Student: The target is a DUF4864 domain-containing protein from Marinobacter.

Target sequence: MPPMRYLLTSLCLIALCLASHPSHADTLPAPDSVEPKTRGFMQQVANGKVTEAYGSLAPYLGVSQEPFDASAKEADTYFKKVFDRAGKTLDIARVKREAIDDHFYRETWLQKFAEAAMAWQFTFYQATDGWKLVGISYTTDIESLYSLY

Starting minibinder sequence: GLKQDLKLLAELLLSLLVSSGALSKKKAEELQKEFNKEMEEAGDDLDKMEAKVKKVMGKVEKSLKEETKNSALNAAFILLLLIEIERNKQKQ

Modelled complex:
Amino acid sequence: MPPMRYLLTSLCLIALCLASHPSHADTLPAPDSVEPKTRGFMQQVANGKVTEAYGSLAPYLGVSQEPFDASAKEADTYFKKVFDRAGKTLDIARVKREAIDDHFYRETWLQKFAEAAMAWQFTFYQATDGWKLVGISYTTDIESLYSLY
Amino acid sequence: GLKQDLKLLAELLLSLLVSSGALSKKKAEELQKEFNKEMEEAGDDLDKMEAKVKKVMGKVEKSLKEETKNSALNAAFILLLLIEIERNKQKQ
């Protein structure tokens, strides 16, 4: 099945947040500069530092800070229980890169536990002066990662 | 155990939705009662737990406006992850 739920989730965040605030936050100059930031995020999540991971991407937000902070708190709470039951993260890997021309850029990263995996998606939008983070999401629907490309 | 963790995480999601104004307190209480009932009806059957999580979390998602549906989806994926972890431990 196509990954419509992931796309809709990301698009909903983009639509809500892009209408909320003009941003003067930092931007990333090119899609190539994104990977060090998403890798750093994933490394902090792997070390159990979920709130810090979100904080490391906050300077690049192209969306409202309040919903982003709420998502960070939500994820931190959930992943404490995940780590309690699943143990530590054993590996991280970037497994997919997608783009809508030069308008949107998305990376999908895998977070591996001994018994299961979670996929994380990071969506960036090219604003006037550079690339801004507009969404972070996660899913257990690994099957959708095989299909379509 | 697993059921208590699933019930707790559903409660945390619903509490966040109420405090953000995305869901009424009355509706959240109805959904929580339904979730708890469905988890008890599943007994120790992980396939039943998975199906009932999808059922109730689908109702939570449908109760939300498009811009807030992702919170229900994120929580659903966490709940399903916990069930999958338990399933794989039992296969050992």

Every structure and outcome here is a prediction, and none rests on a binding measurement.

With the starting design as the reference, what does D5E in the binder's first helix do?

Tutor: The modelled interface deteriorates sharply. Binder D5 lies against target K81 and R85 and forms salt bridges with them, whereas the E5 variant cannot be placed on the target with confidence. Glutamate keeps the charge but adds a methylene, which suggests that the position of the carboxylate matters as well as its charge.

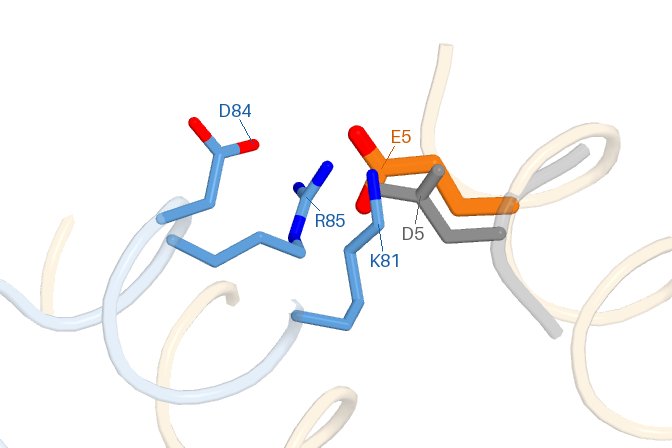
D5E is laid onto the earlier design's pose near target K81, D84 and R85, with the old side chain gray, the new one orange and target residues blue. The close-ups each come from a single predicted structure, whose polar contacts are dashed; the discussion ignores those that don't recur across predictions.

Student: What about L81V, in the binder's fourth helix?

Tutor: It brings a large deterioration of the modelled interface. Binder L81 touches target V82, M118 and T140, where a helix, a strand and a loop meet. With valine, no reliable binding arrangement emerges. It is still hydrophobic, but is probably too short to span that patch, and its beta branching suits a helix less well.

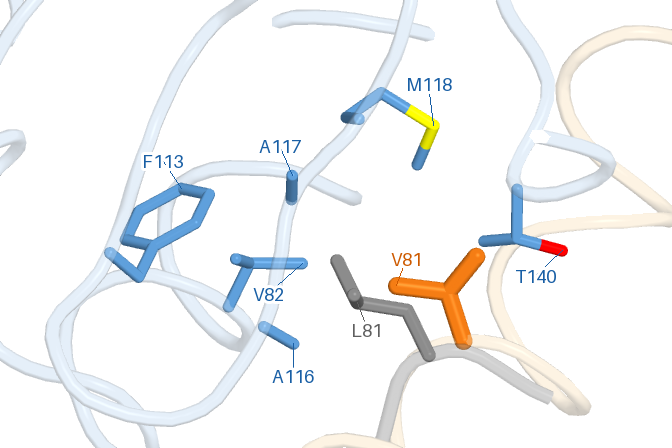
L81V is laid onto the earlier design's pose among target residues including V82, M118 and T140.

Student: Suppose D5E is combined with K89E, near the end of the fourth helix.

Tutor: Again the modelled interface deteriorates severely. In the reference, binder K89 donates a hydrogen bond to the backbone of target R85 and rests against target E115. Glutamate cannot donate that bond and could repel E115. However, the variant's placement is uncertain, and D5E is already very damaging alone, so the share of K89E is unknown.

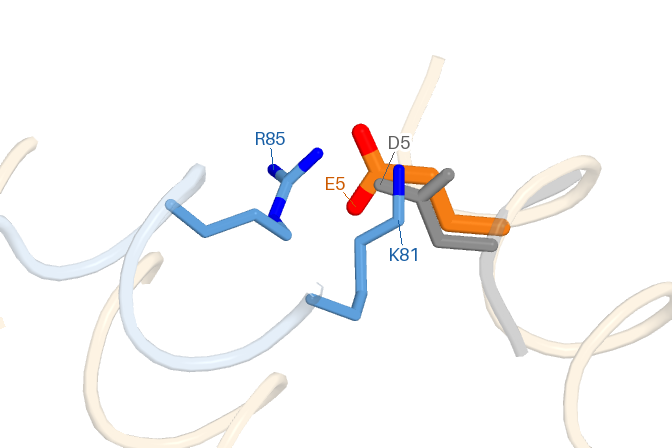
D5E is overlaid on the earlier design's pose beside target K81 and R85.

Student: How does L8D/S71R fare, changing the first and fourth helices together?

Tutor: The modelled interface improves, and this variant becomes the reference. Binder S71 only grazes target E74, while the longer, positive R71 forms a salt bridge with it. Binder position 8 has no persistent target contact as either leucine or aspartate. Elsewhere, binder L12 settles against target T77 and Y78, and binder K89 loses its packing against target E115. The salt bridge is a plausible cause of the gain, but neither mutation is tried alone, so the credit belongs to the pair.

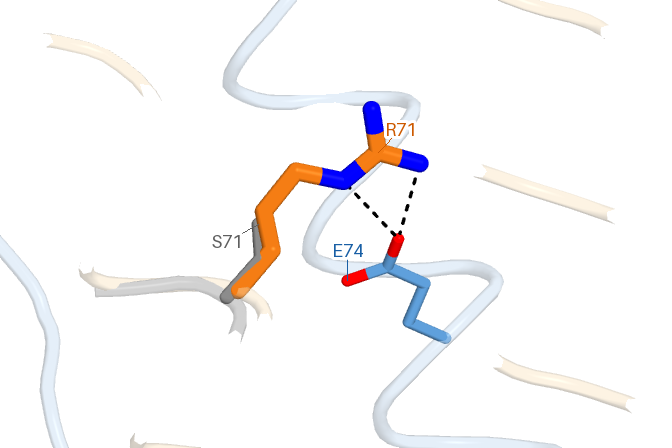
S71R is shown with target E74.

Student: On that new reference, what comes of L2W/N74V, in the same two helices?

Tutor: A steep deterioration of the modelled interface. Beforehand, binder L2 leans on target R85, and binder N74 on Y138 in a target strand. Afterwards, the prediction is too uncertain to read contacts from. Tryptophan may be too bulky, or valine may be a poor substitute for a polar amide beside the strand, and this round cannot separate those possibilities.

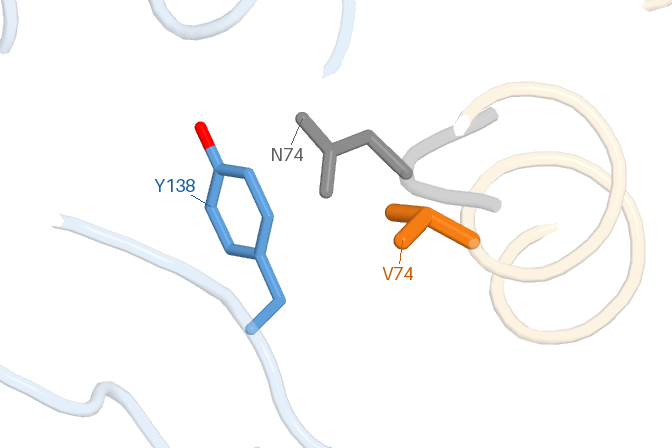
N74V is shown with target Y138.

Student: And A75M/I85D, both in the fourth helix?

Tutor: The modelled interface deteriorates greatly. Binder A75 sits against target Y78 and binder I85 against target A86, but the variant has no dependable placement. Methionine might crowd a space that fits a methyl group, and aspartate would put a charge against a nonpolar side chain. Either or both could be responsible.

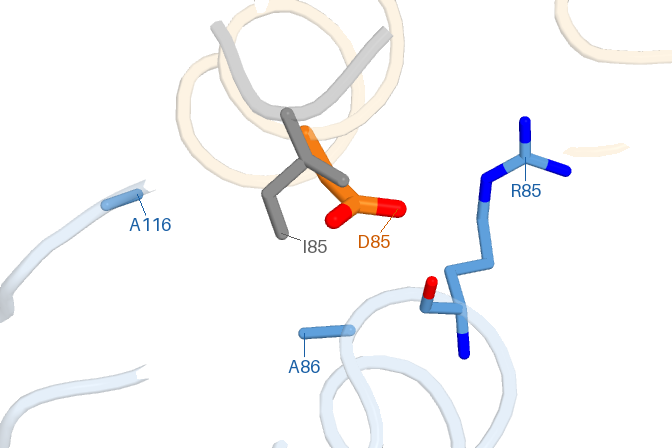
I85D is laid onto the earlier design's pose near target R85, A86 and A116.

Student: What happens with L73R, earlier in that helix?

Tutor: This mutation improves the modelled interface and joins L8D/S71R in the reference. Neither leucine nor arginine at binder position 73 keeps in contact with the target, so the contacts do not explain the gain.

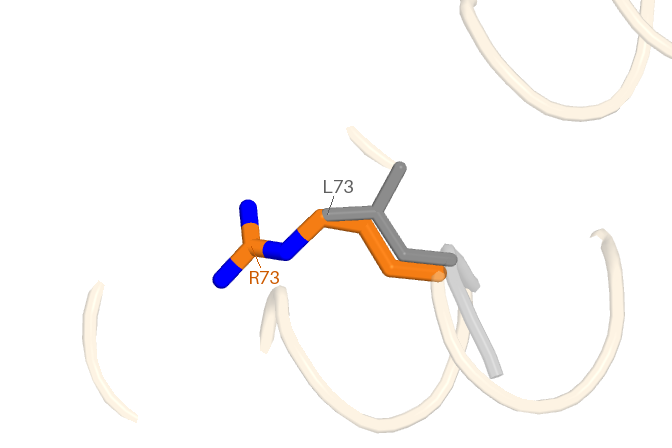
L73R is shown with no target residue near enough to be drawn.

Student: Back in the first helix, what does D5Q do?

Tutor: The modelled interface deteriorates heavily. Binder Q5 hydrogen bonds to target R85 and lies against it, but the aspartate's salt bridges to target K81 and R85 are gone, as is its packing against K81. Binder Q92 also loses a hydrogen bond to target E115. A neutral amide seems a poor replacement for a short acid next to these positive side chains.

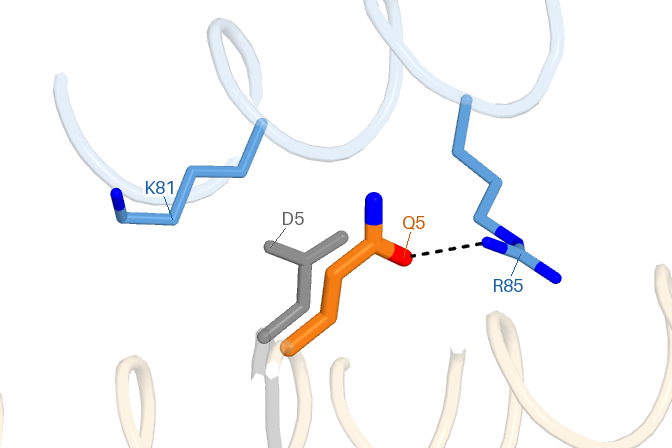
D5Q is shown with target K81 and R85.

Student: How about I78L, in the middle of the fourth helix?

Tutor: With that swap the modelled interface deteriorates. Leucine touches the same hydrophobic cluster as isoleucine: target Y78, F79, V82 and Y138. The differences lie elsewhere. Binder D8 gains a salt bridge to target K81, and binder L13 and L16 reach target Y78. Meanwhile, binder L9, F77 and L81 lose their packing against target K81, T140 and V82, respectively. The altered branching may shift how the helices sit, at a cost the new contacts do not repay.

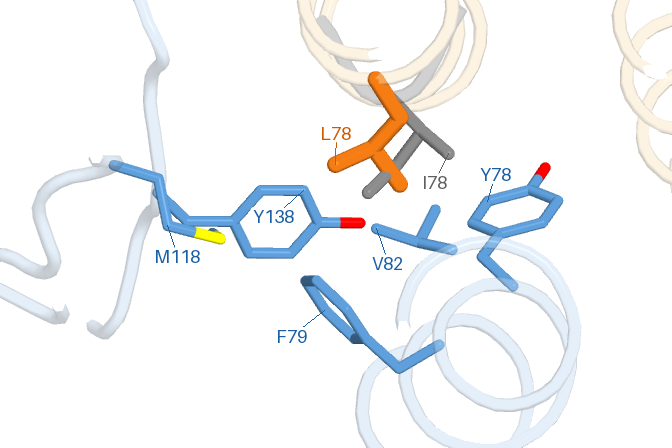
I78L is shown among target Y78, F79, V82, M118 and Y138.

Student: What is the result of L80F/L81V, a little further along?

Tutor: The modelled interface suffers a large deterioration. Binder L80 only brushes target T140 in the reference, while binder L81 nestles against target V82, M118 and T140. The variant yields no trustworthy arrangement, just as with L81V alone. A larger neighbour apparently cannot make up for the shortened side chain, though the effect of L80F itself remains unknown.

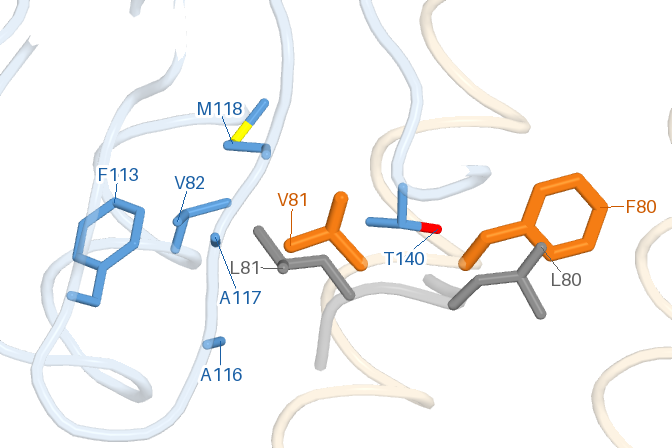
L80F/L81V is shown with target residues including V82, M118 and T140.

Student: And L12A, in the first helix?

Tutor: The modelled interface deteriorates. Binder L12 covers target T77 and Y78, whereas alanine hardly reaches T77. Binder F77 also slips off target T140, and binder D5 ends up near the like charge of target D84. The likely lesson is that this position needs enough nonpolar bulk to meet the target helix.

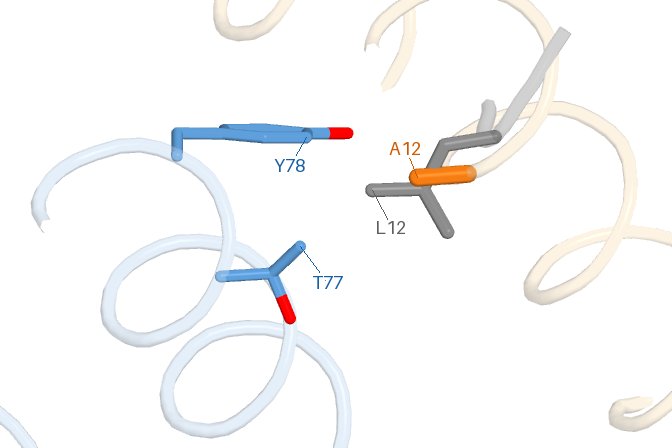
L12A is shown with target T77 and Y78.

Student: What if binder position 5 becomes aromatic, with D5Y?

Tutor: That makes the modelled interface deteriorate, though less than with glutamine. Tyrosine gives up the salt bridges, instead hydrogen bonding to the backbone of target K81 and resting on target R85. Binder L13 and L16 gain contact with target Y78, and binder L81 with target F113. In exchange, binder L2 leaves target R85, binder L12 leaves target Y78, and binder K89 loses its bond to the target backbone. The new contacts may partly offset the lost charge, but aspartate stays in the reference.

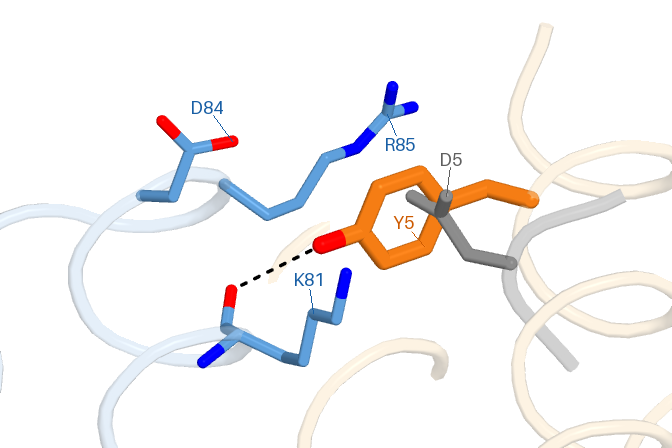
D5Y is shown with target K81, D84 and R85.

Student: How does F77V/L81Y turn out in the fourth helix?

Tutor: The modelled interface deteriorates by a wide margin. Binder F77 lies on target T139 and T140, while V77 touches target Y138 and T139. Binder Y81 keeps the leucine's partners, adds target F113, A116 and A117, and hydrogen bonds to the A117 backbone. Binder I85 and Q92 gain packing too, although binder D5 approaches the negative target D84. Extra contacts need not mean a better fit: tyrosine may wedge the helix out of position, or the phenylalanine ring may be missed.

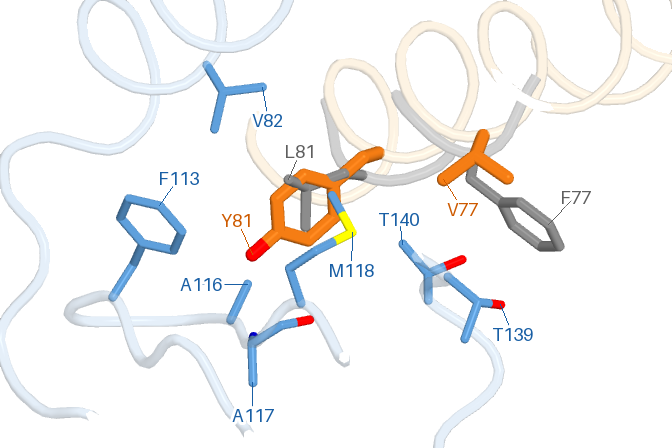
F77V/L81Y is shown with target V82, F113, A116, A117, M118, T139 and T140.

Student: What does R71Y do, near the start of that helix?

Tutor: Here the modelled interface deteriorates. Binder R71 lies along target E74 and forms a salt bridge with it. Tyrosine touches target A70 and E74, and binder N74 gains a hydrogen bond to target E74, but the charge pairing is lost. This supports the idea that a positive side chain is worth more here than an aromatic surface.

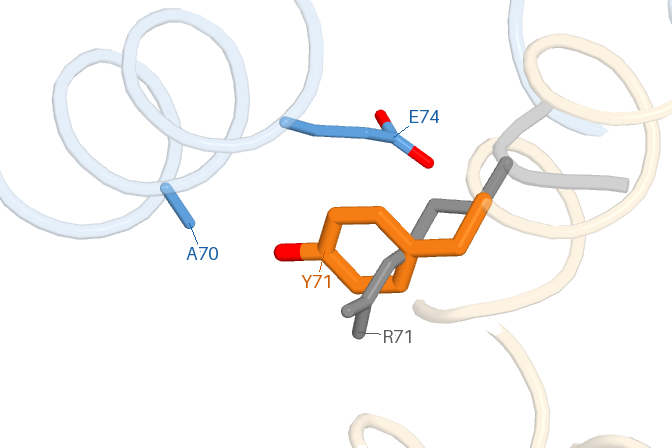
R71Y is shown with target A70 and E74.

Student: And L16S, in the first helix?

Tutor: The modelled interface improves greatly, making this variant the reference. Binder L16 merely lies against target E74, while serine keeps that contact and adds a hydrogen bond. Binder N74 also gains packing against target S137 and a hydrogen bond to the backbone of target Y138. A small hydroxyl probably suits the carboxylate better than a greasy side chain does, and may let the fourth helix settle against the target strand.

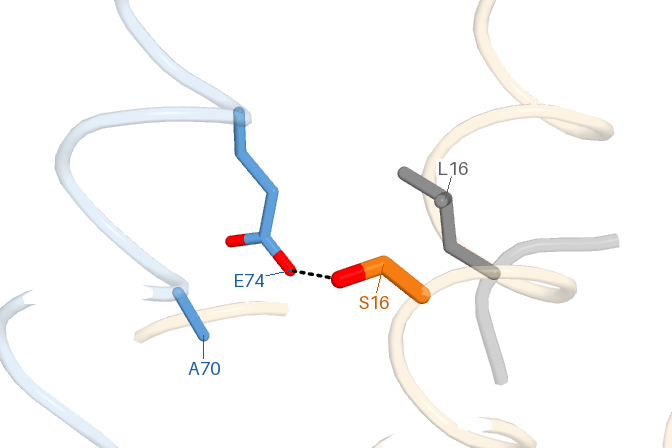
L16S is shown with target A70 and E74.

Student: Which design ranks highest overall?

Tutor: The one carrying L8D/L16S/S71R/L73R. Its modelled interface is much improved over the start and is predicted with confidence.

Final sequence: GLKQDLKDLAELLLSSLVSSGALSKKKAEELQKEFNKEMEEAGDDLDKMEAKVKKVMGKVEKSLKEETKNRARNAAFILLLLIEIERNKQKQ

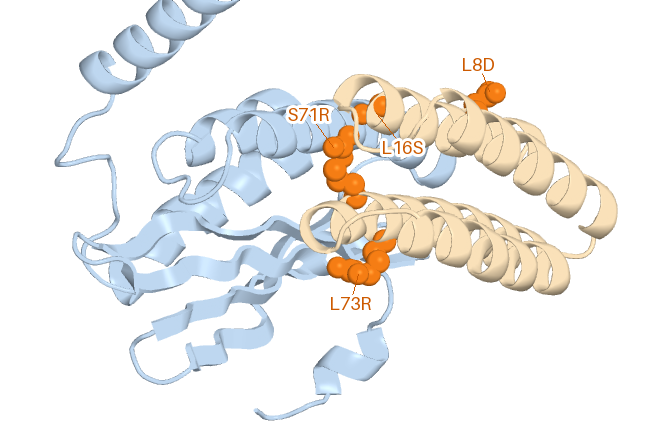
The whole final complex is shown with the target pale blue, the binder pale orange and the side chains of L8D/L16S/S71R/L73R as orange spheres.

Student: So what does this target want from a binder?

Tutor: The predictions favor a closely fitted hydrophobic centre on the binder's fourth helix: isoleucine at 78 against target Y78, F79, V82 and Y138, and leucine at 81 against target V82, M118 and T140. From the first helix, leucine at 12 adds cover for target T77 and Y78. Binder L2, N74, A75, F77, I85 and K89 also make contacts, but they change only in paired mutations, so their individual needs are less certain.

Around that centre, the predictions favor polar partners matched to the target's charges: aspartate at binder position 5 for target K81 and R85, and serine at 16 with arginine at 71 for target E74. Arginine at binder position 73 is favored too, for no reason visible at the interface. They disfavor lengthening or neutralizing binder D5, shrinking L12 or L81, moving the branch of I78, and trading the charge of R71 for a ring, even where the change brings new contacts.